A glycine sits just past the end of a helix in this RAMA domain-containing protein, with no side chain to shield its backbone. Around it lie a hydrophobic helical patch, a loop and several strands, together forming the site modelled for an antibody Fv.

Target sequence: MGYIEIADVTLQMIIDAGIILPGTSVYNSVDENIVGVLNEDGSITLDINGQLKNFPYPSGAARAIVNLSVNGWIFWKIKENNLFNTLKHYKDLYLKLNPLKNKI

Starting Fv: VH: QVQLVQSGAEVKKPGASVKVSCKASGYTSTAAGIEWVRQAPRQGLEWMGEIFQKIGIQRLNQKFKDRVTMTRDTSTSTVYMELSSLRSEDTAVYYCARLNIYIGLEYWGQGTLVTVSS VL: DIVMTQTPLSLSVTPGQPASISCRSSQSVQNLLGTSWLYWYLHKPGQPPQLLIYEASKRASGVPDRFSGSGSGTDFTLKISRVEAEDVGVYYCMQGMHYPYTFGGGTKVEIK

Computed backbone of the complex, before any changes:
Amino acid sequence: MGYIEIADVTLQMIIDAGIILPGTSVYNSVDENIVGVLNEDGSITLDINGQLKNFPYPSGAARAIVNLSVNGWIFWKIKENNLFNTLKHYKDLYLKLNPLKNKI
Amino acid sequence: QVQLVQSGAEVKKPGASVKVSCKASGYTSTAAGIEWVRQAPRQGLEWMGEIFQKIGIQRLNQKFKDRVTMTRDTSTSTVYMELSSLRSEDTAVYYCARLNIYIGLEYWGQGTLVTVSS
Amino acid sequence: DIVMTQTPLSLSVTPGQPASISCRSSQSVQNLLGTSWLYWYLHKPGQPPQLLIYEASKRASGVPDRFSGSGSGTDFTLKISRVEAEDVGVYYCMQGMHYPYTFGGGTKVEIK
Repeated sequence: MGYIEIADVTLQMIIDAGIILPGTSVYNSVDENIVGVLNEDGSITLDINGQLKNFPYPSGAARAIVNLSVNGWIFWKIKENNLFNTLKHYKDLYLKLNPLKNKI
Repeated sequence: QVQLVQSGAEVKKPGASVKVSCKASGYTSTAAGIEWVRQAPRQGLEWMGEIFQKIGIQRLNQKFKDRVTMTRDTSTSTVYMELSSLRSEDTAVYYCARLNIYIGLEYWGQGTLVTVSS
Repeated sequence: DIVMTQTPLSLSVTPGQPASISCRSSQSVQNLLGTSWLYWYLHKPGQPPQLLIYEASKRASGVPDRFSGSGSGTDFTLKISRVEAEDVGVYYCMQGMHYPYTFGGGTKVEIK
């Protein structure tokens, strides 16, 4: 009962903060072979065997690709300024700003 | 060099449909969105929607969602915007543009004039 | 929808003189990191629109340094330090933070 709810940050919260824009492509590798699109609600849409499928969480989307339990926040990356950053990178940016609001 | 080439001008009657093409060349990444923006005579720019070439997802301005369909042909690097139930106020130049979501609309097609007249 | 309001509607400028265009958004287009998803485009006669400024203040590739953008949150300004003949056209701001993307009504710049 003592843990901080801020640690349960969703992609939707990060998108609502304008840190990631909706419609951003997400990749599992720098060669852009596996790609999805982020939606306004934080879900990820993938093309699985010719069908569009929507996944509410990054790890569920990643599992649909590799069929193993993986950390979706590390698996998925965004290309920004020719650099690939994990979704965790953007989560860490969000957490840095939001946990400090009451102390600043 | 990135280039977007659009289909030619069209004249349509009210109630008809128009389908404008936009062919991309000089760039191999298809992860970016292709946006459609129009300008009616003596009016400003208006965003109509977008289609992502690789995934095929489209996002439409609510104003047009019942009349606009976007499709793509990945083999020819071409996207299409079809506007149905045309009205005289749909007379406009229609542009496609390639979005870098963080930098903006960097590359634009030459525009396609669609004239809707009775 | 976020409404983007530009002033003035038109400018008539003596060559070599500065110009300033204002754009206001009906809600903030600035993220928690301080980035404003605000863009400026120039639509010259007979050409498609061209990107000038992104992130409120960053010049797009190939854009002369006489163009500068400033502002944050809801209030933004495009400045042309010395207007030249090739700068004639209609300038539009656009917000890219929220769907649908919306443009300002435009500011026509002419040489007098």

All structures and outcomes here were computed, not measured, with each effect judged by comparing predicted interfaces. Binder residues carry HC or LC for heavy or light chain, and the others belong to the target. Numbering is sequential along each chain, rather than by an antibody scheme.

At the start, LC CDR1 covered that glycine, Gly18, and the helical patch. HC CDR3 lay against Leu21 and Thr24, while HC CDR1 and CDR2 spread over the strands bearing Ser25, Val35 and Val37.

## Candidate 1: LC Asn31Ser

LC Asn31 rested on Gly18 and hydrogen-bonded to its backbone. Computed against the starting design, the swap to serine was positive for binding, and it became the current lead. Serine still touched Gly18 without the bond, and neighbouring LC Leu32 gained contacts with Ile19 and Leu97. A smaller side chain may have let the loop settle closer.

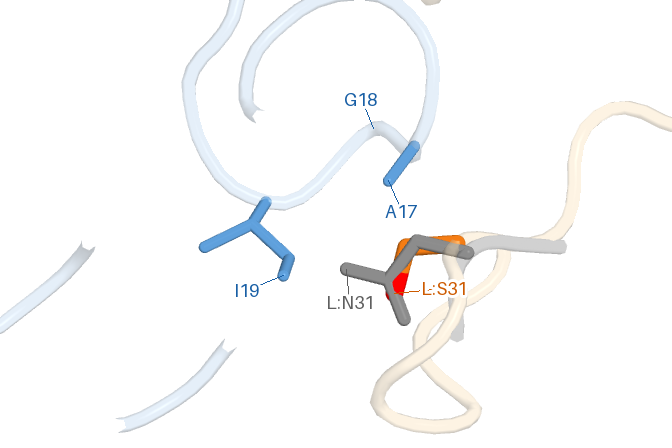
LC Asn31Ser beside Ala17, Gly18 and Ile19, with the old side chain gray, the new one orange and target residues blue. Throughout, dashed lines are the polar contacts of just the one model drawn; the text counts only contacts that most of the models share.

## Candidate 2: HC Ala31Gly + Lys54Asn + Ile55Ala + Tyr102His

HC Ala31 touched Tyr27 and Val35, HC Lys54 bonded to the Asn33 backbone, HC Ile55 met Val37, and HC Tyr102 lay against Ile78 and Glu80. Together, the four swaps greatly impaired predicted binding and were dropped. Most of those contacts faded, although HC His102 formed a hydrogen bond to Glu80. Lost nonpolar packing is a plausible cause, but no single swap can be blamed.

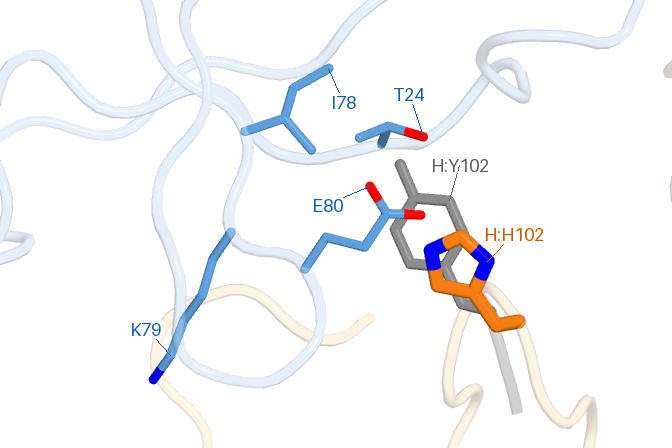
HC Tyr102His with Thr24, Ile78 and Glu80.

## Candidate 3: LC Met97Arg

LC Met97, in CDR3, only grazed the stretch around Gly18. With arginine there, modelled engagement was about the same, and the current lead stayed. Arginine reached Gly18 and bonded to the Asp16 backbone, perhaps just repaying the cost of pinning down a long, charged side chain.

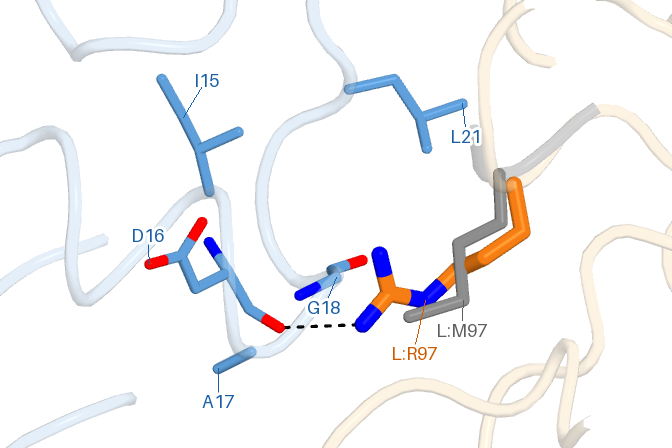
LC Met97Arg near Asp16, Gly18 and Leu21.

## Candidate 4: HC Asn100Glu + LC Val29Leu + LC Trp37Tyr + LC Met97Arg

Of the four old residues, only LC Trp37 made firm contact, bonding to the Gly18 backbone and leaning on Leu21. Following these swaps, the target was predicted to be bound better, and all four were carried forward.

LC Tyr37 kept both contacts and added packing against Gly18, LC Arg97 bonded to the Asp16 backbone, and HC Tyr102 gained packing and a backbone hydrogen bond at Leu21. HC Glu100 and LC Leu29 made no lasting contact. The fit around the target loop probably tightened, though the credit cannot be divided, and arginine alone had made no clear difference.

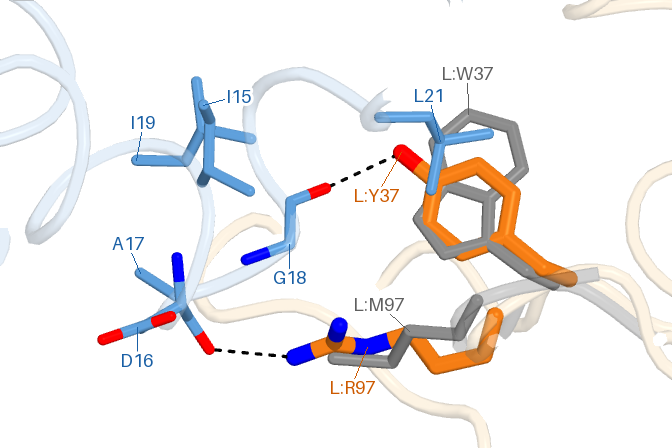
LC Trp37Tyr + Met97Arg around Asp16, Gly18 and Leu21.

## Candidate 5: HC Phe52Arg + HC Arg59Thr + LC Leu32Asp + LC Tyr99Val

HC Phe52 covered Gly23 and Val37, and HC Arg59 bonded to Asn39 and the Leu38 backbone. LC Leu32 nestled among Ala17, Ile19, Tyr94 and Leu97, while LC Tyr99 met Pro22 and Glu40. The computed effect was strongly negative for binding, and the set was discarded. The Fv could not be placed reliably, so its new contacts are unknown. Putting charges at two nonpolar contacts may have contributed.

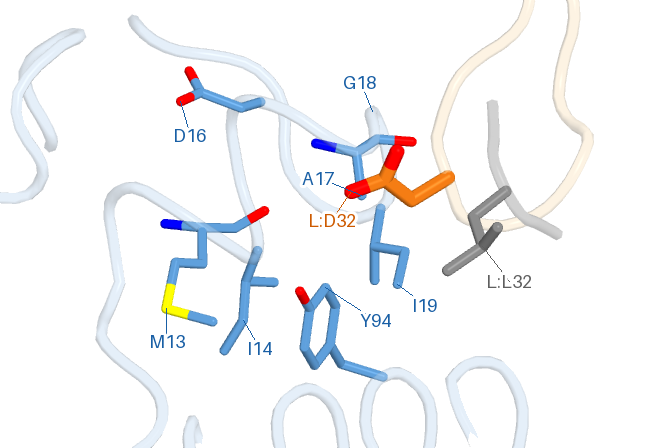
LC Leu32Asp laid onto the earlier design's pose, near Ala17, Ile19 and Tyr94.

## Candidate 6: LC Leu33Asn

LC Leu33 sat against Ile19, Leu93 and Leu97. Introducing asparagine severely impaired predicted binding, so leucine stayed. No dependable binding arrangement emerged. Asparagine is close to leucine in size, which points to polarity as the problem: its amide would give up water for side chains that offer no hydrogen bonds.

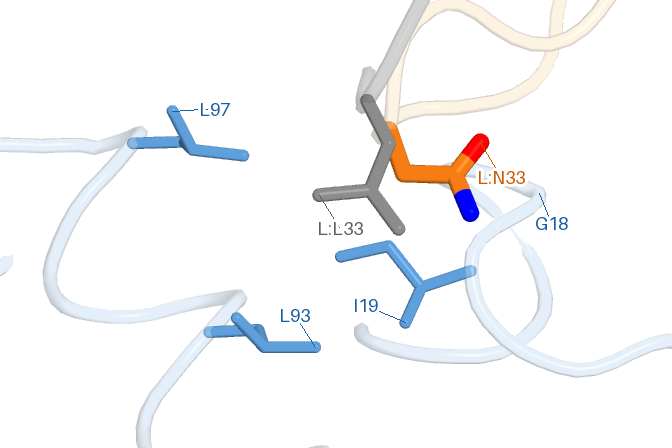
LC Leu33Asn laid onto the earlier design's pose, facing Ile19, Leu93 and Leu97.

## Candidate 7: HC Gly56Thr

HC Gly56, in CDR2, had no consistent contact with the target. With threonine there, expected engagement fell sharply, and glycine was retained. Threonine merely brushed Asp47 and Leu52, and HC Ile57 picked up Leu52. These contacts do not explain the loss. The loop may need a backbone shape that glycine adopts easily and a branched residue resists.

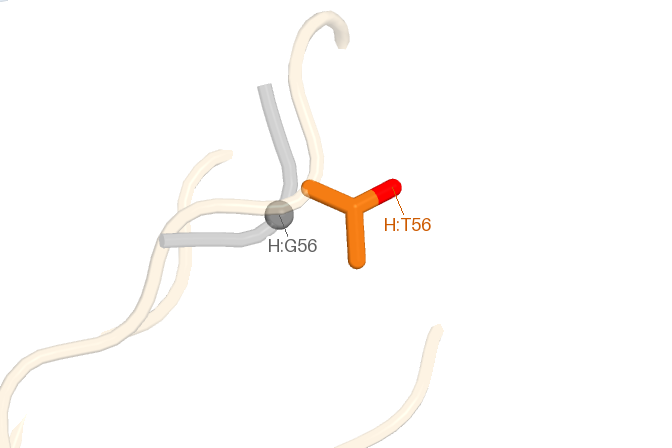
HC Gly56Thr, with no target residue close enough to be drawn.

## Candidate 8: HC Ile101Leu

HC Ile101 spanned Leu21, Gly23 and Thr24. After the swap to leucine, the target was predicted to be bound worse than by the current lead. Only the Thr24 contact survived. The two side chains are isomers, so the likely issue was shape, with isoleucine's branch near the backbone better placed for this surface.

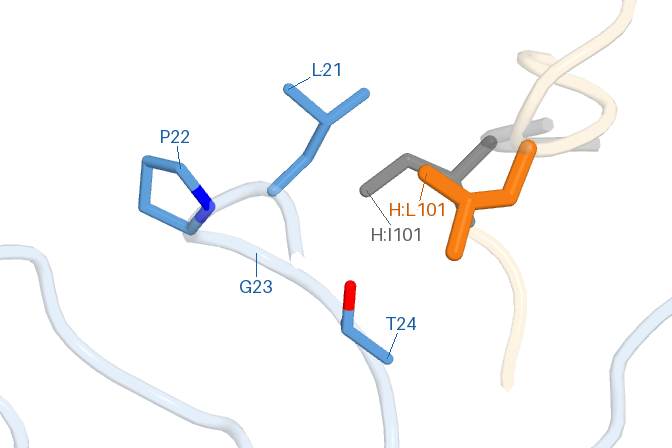
HC Ile101Leu against Leu21, Gly23 and Thr24.

## Candidate 9: LC Tyr37Phe

LC Tyr37 touched Gly18 and Leu21 and bonded to the Gly18 backbone. Computed against the current lead, phenylalanine was negative for binding. The ring kept both packing contacts, but the hydrogen bond left with the hydroxyl. That suggests a donor is useful here, something both tyrosine and the original tryptophan supplied.

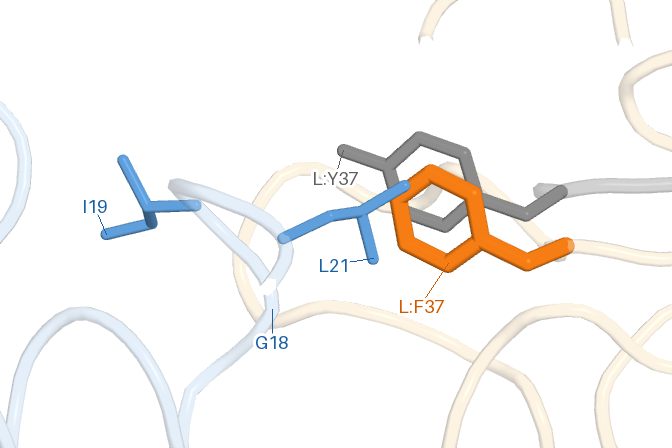
LC Tyr37Phe beside Gly18, Ile19 and Leu21.

## Candidate 10: LC Ser31Asn

LC Ser31 rested on Gly18. Restoring the original asparagine impaired modelled binding, and serine remained. The bond to the Gly18 backbone returned, but LC Tyr37 lost its packing on that glycine. Asparagine's extra bulk seemed to cost its neighbours more than its bond was worth.

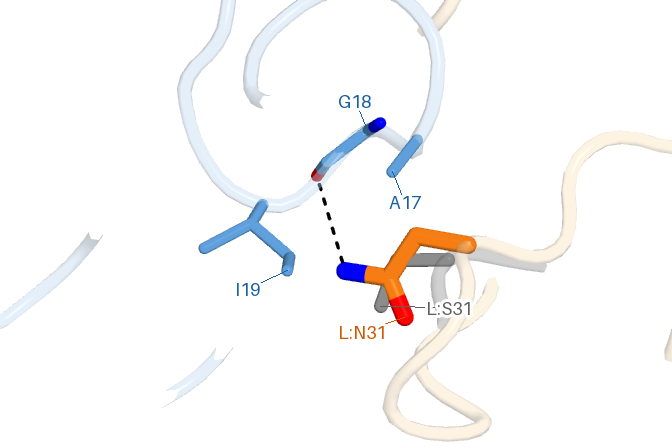
LC Ser31Asn next to Ala17, Gly18 and Ile19.

## Candidate 11: HC Ala31Asn

HC Ala31 bonded to Ser25 through its own backbone and touched Tyr27 and Val35. When the binder took on asparagine, predicted engagement was preserved, and the current lead stood. A second bond to Ser25 appeared and HC Ile57 reached Leu52, but the Tyr27 contact went. The gains and loss may have cancelled.

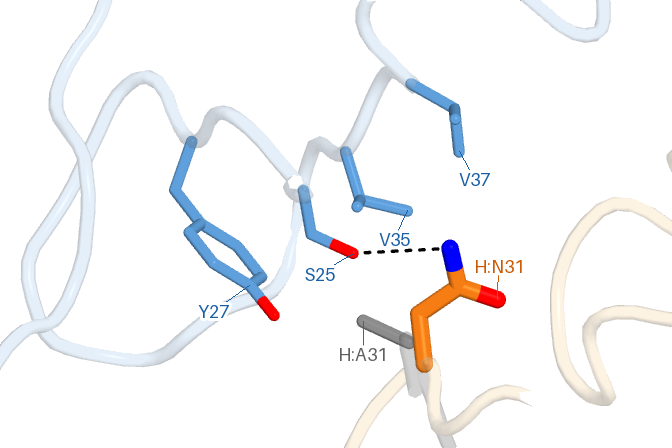
HC Ala31Asn with Ser25, Tyr27 and Val35.

## Candidate 12: LC Ser31Trp

LC Ser31 had Gly18 as its only partner. Following the swap to tryptophan, the target was expected to be bound far worse than by the current lead. The complex was too uncertain to read contacts from. Most likely the large ring could not fit where even asparagine had fared worse than serine.

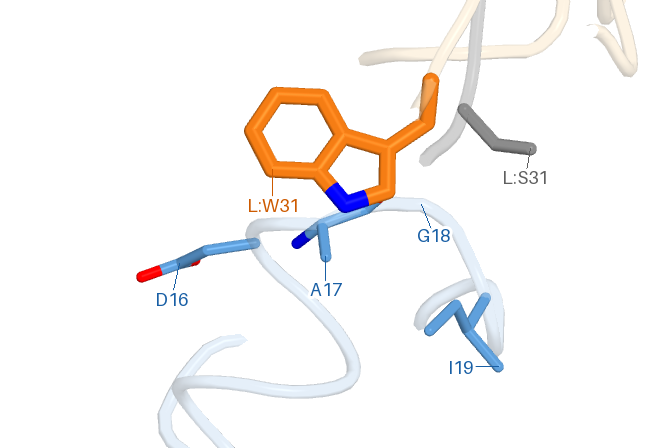
LC Ser31Trp laid onto the earlier design's pose, near Asp16, Ala17 and Gly18.

## Candidate 13: HC Phe52His

HC Phe52 lay across Gly23 and Val37. Histidine was computed to be positive for binding and joined the current lead. It kept Val37, gave up Gly23 and hydrogen-bonded to Ser25. Elsewhere, HC Ile55 gained Val35 and HC Ser29 lost a bond to Glu32. A compact polar ring probably suits this spot because it can serve both a valine and a serine.

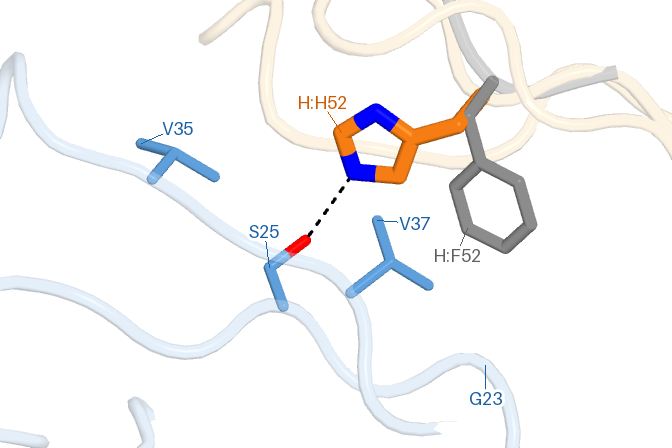
HC Phe52His among Gly23, Ser25 and Val37.

## Candidate 14: LC Leu33Ile

LC Leu33 still contacted Ile19, Leu93 and Leu97. Introducing isoleucine had little effect on predicted binding, and it was not adopted. It held Ile19 and Leu97 while losing Leu93. Set beside the asparagine result, this suggests that hydrophobicity matters more here than exact shape.

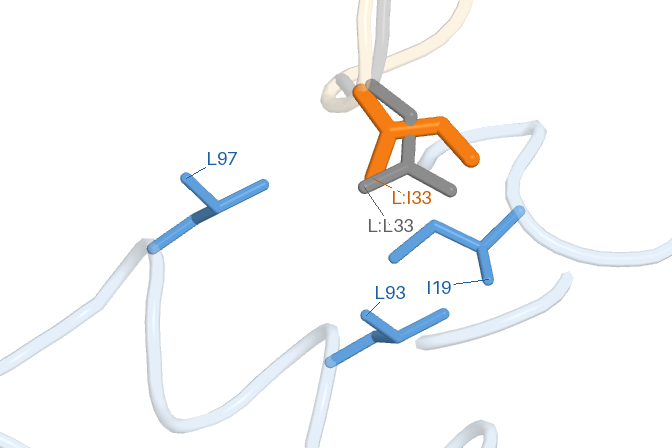
LC Leu33Ile facing Ile19, Leu93 and Leu97.

## Candidate 15: HC Ile57Ser

HC Ile57 leaned on Val37 and Thr45. With serine in its place, modelled engagement was preserved, leaving the current lead unchanged. Serine only skimmed those residues and Leu52, so isoleucine's packing apparently contributed little.

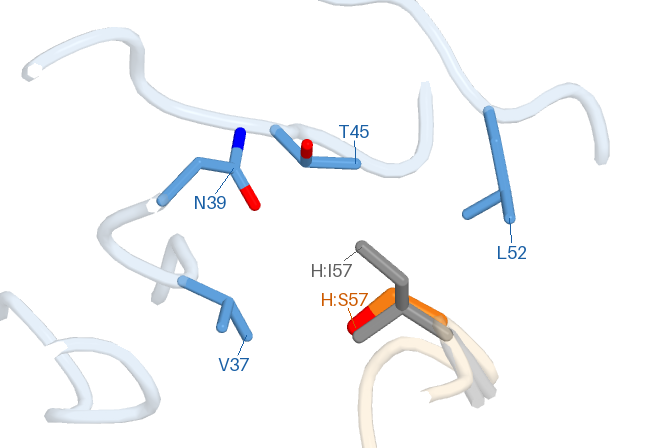
HC Ile57Ser near Val37, Thr45 and Leu52.

## Candidate 16: HC Ile57Leu

The same isoleucine, on Val37 and Thr45, was next swapped for leucine. The target was predicted to be bound about as well as before, and isoleucine stayed. Leucine added Leu52, while HC Ile55 traded Val35 for Thr45, Asp47 and Leu52. As with serine, the amount of contact in this corner seemed to matter little.

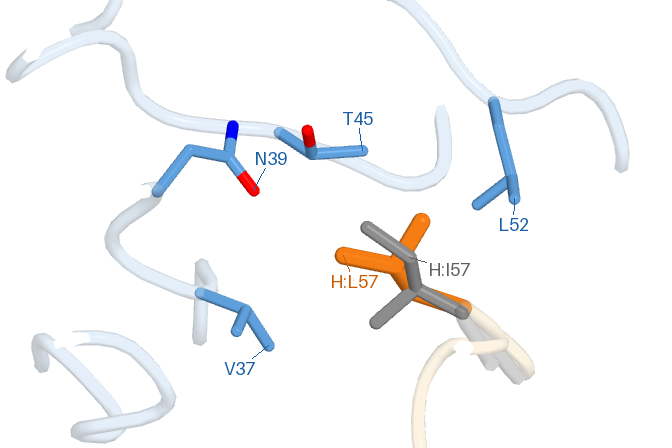
HC Ile57Leu near Val37, Thr45 and Leu52.

## Candidate 17: HC Ile55His

HC Ile55 bridged Val35 and Val37. Computed against the current lead, histidine was negative for binding. It kept only Val35, and although HC Ile57 gained Leu52, both HC Ala31 and HC His52 lost their bonds to Ser25. A polar ring may have sat poorly on the valine pair and nudged its neighbours out of position.

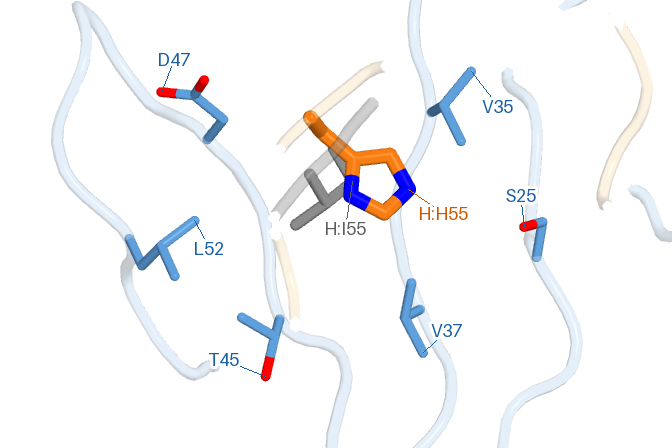
HC Ile55His with Ser25, Val35 and Val37.

## The resulting design and its lessons

Candidate 13 was the best overall, carrying HC Phe52His + Asn100Glu and LC Val29Leu + Asn31Ser + Trp37Tyr + Met97Arg. Its interface was modelled with confidence, and its predicted binding was far better than the starting design's.

Final Fv: VH: QVQLVQSGAEVKKPGASVKVSCKASGYTSTAAGIEWVRQAPRQGLEWMGEIHQKIGIQRLNQKFKDRVTMTRDTSTSTVYMELSSLRSEDTAVYYCARLEIYIGLEYWGQGTLVTVSS VL: DIVMTQTPLSLSVTPGQPASISCRSSQSLQSLLGTSYLYWYLHKPGQPPQLLIYEASKRASGVPDRFSGSGSGTDFTLKISRVEAEDVGVYYCMQGRHYPYTFGGGTKVEIK

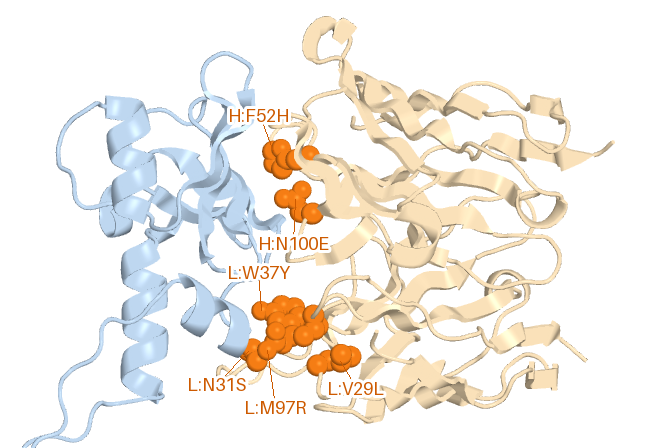
The whole final complex, with the target pale blue, the binder pale orange and side chains that differ from the start as orange spheres.

Around Gly18, the predictions favored a small residue at LC 31 and an aromatic hydrogen-bond donor at LC 37. On the helical patch they favored leucine or isoleucine at LC 33, alongside LC Leu32, which was never changed alone. Near Leu21 and Thr24, isoleucine was preferred to leucine at HC 101, with HC Tyr102 making further contacts beside it.

Over the strands, they favored histidine at HC 52 to reach Ser25, isoleucine at HC 55 to cover the valines, and glycine at HC 56. HC 57 was tolerant, and extra hydrogen bonds from HC 31 or LC 97 brought no clear gain by themselves. The changes they argued against were bulk at LC 31, losing the donor at LC 37, threonine at HC 56, and polar side chains on the hydrophobic contacts of LC 33 and HC 55.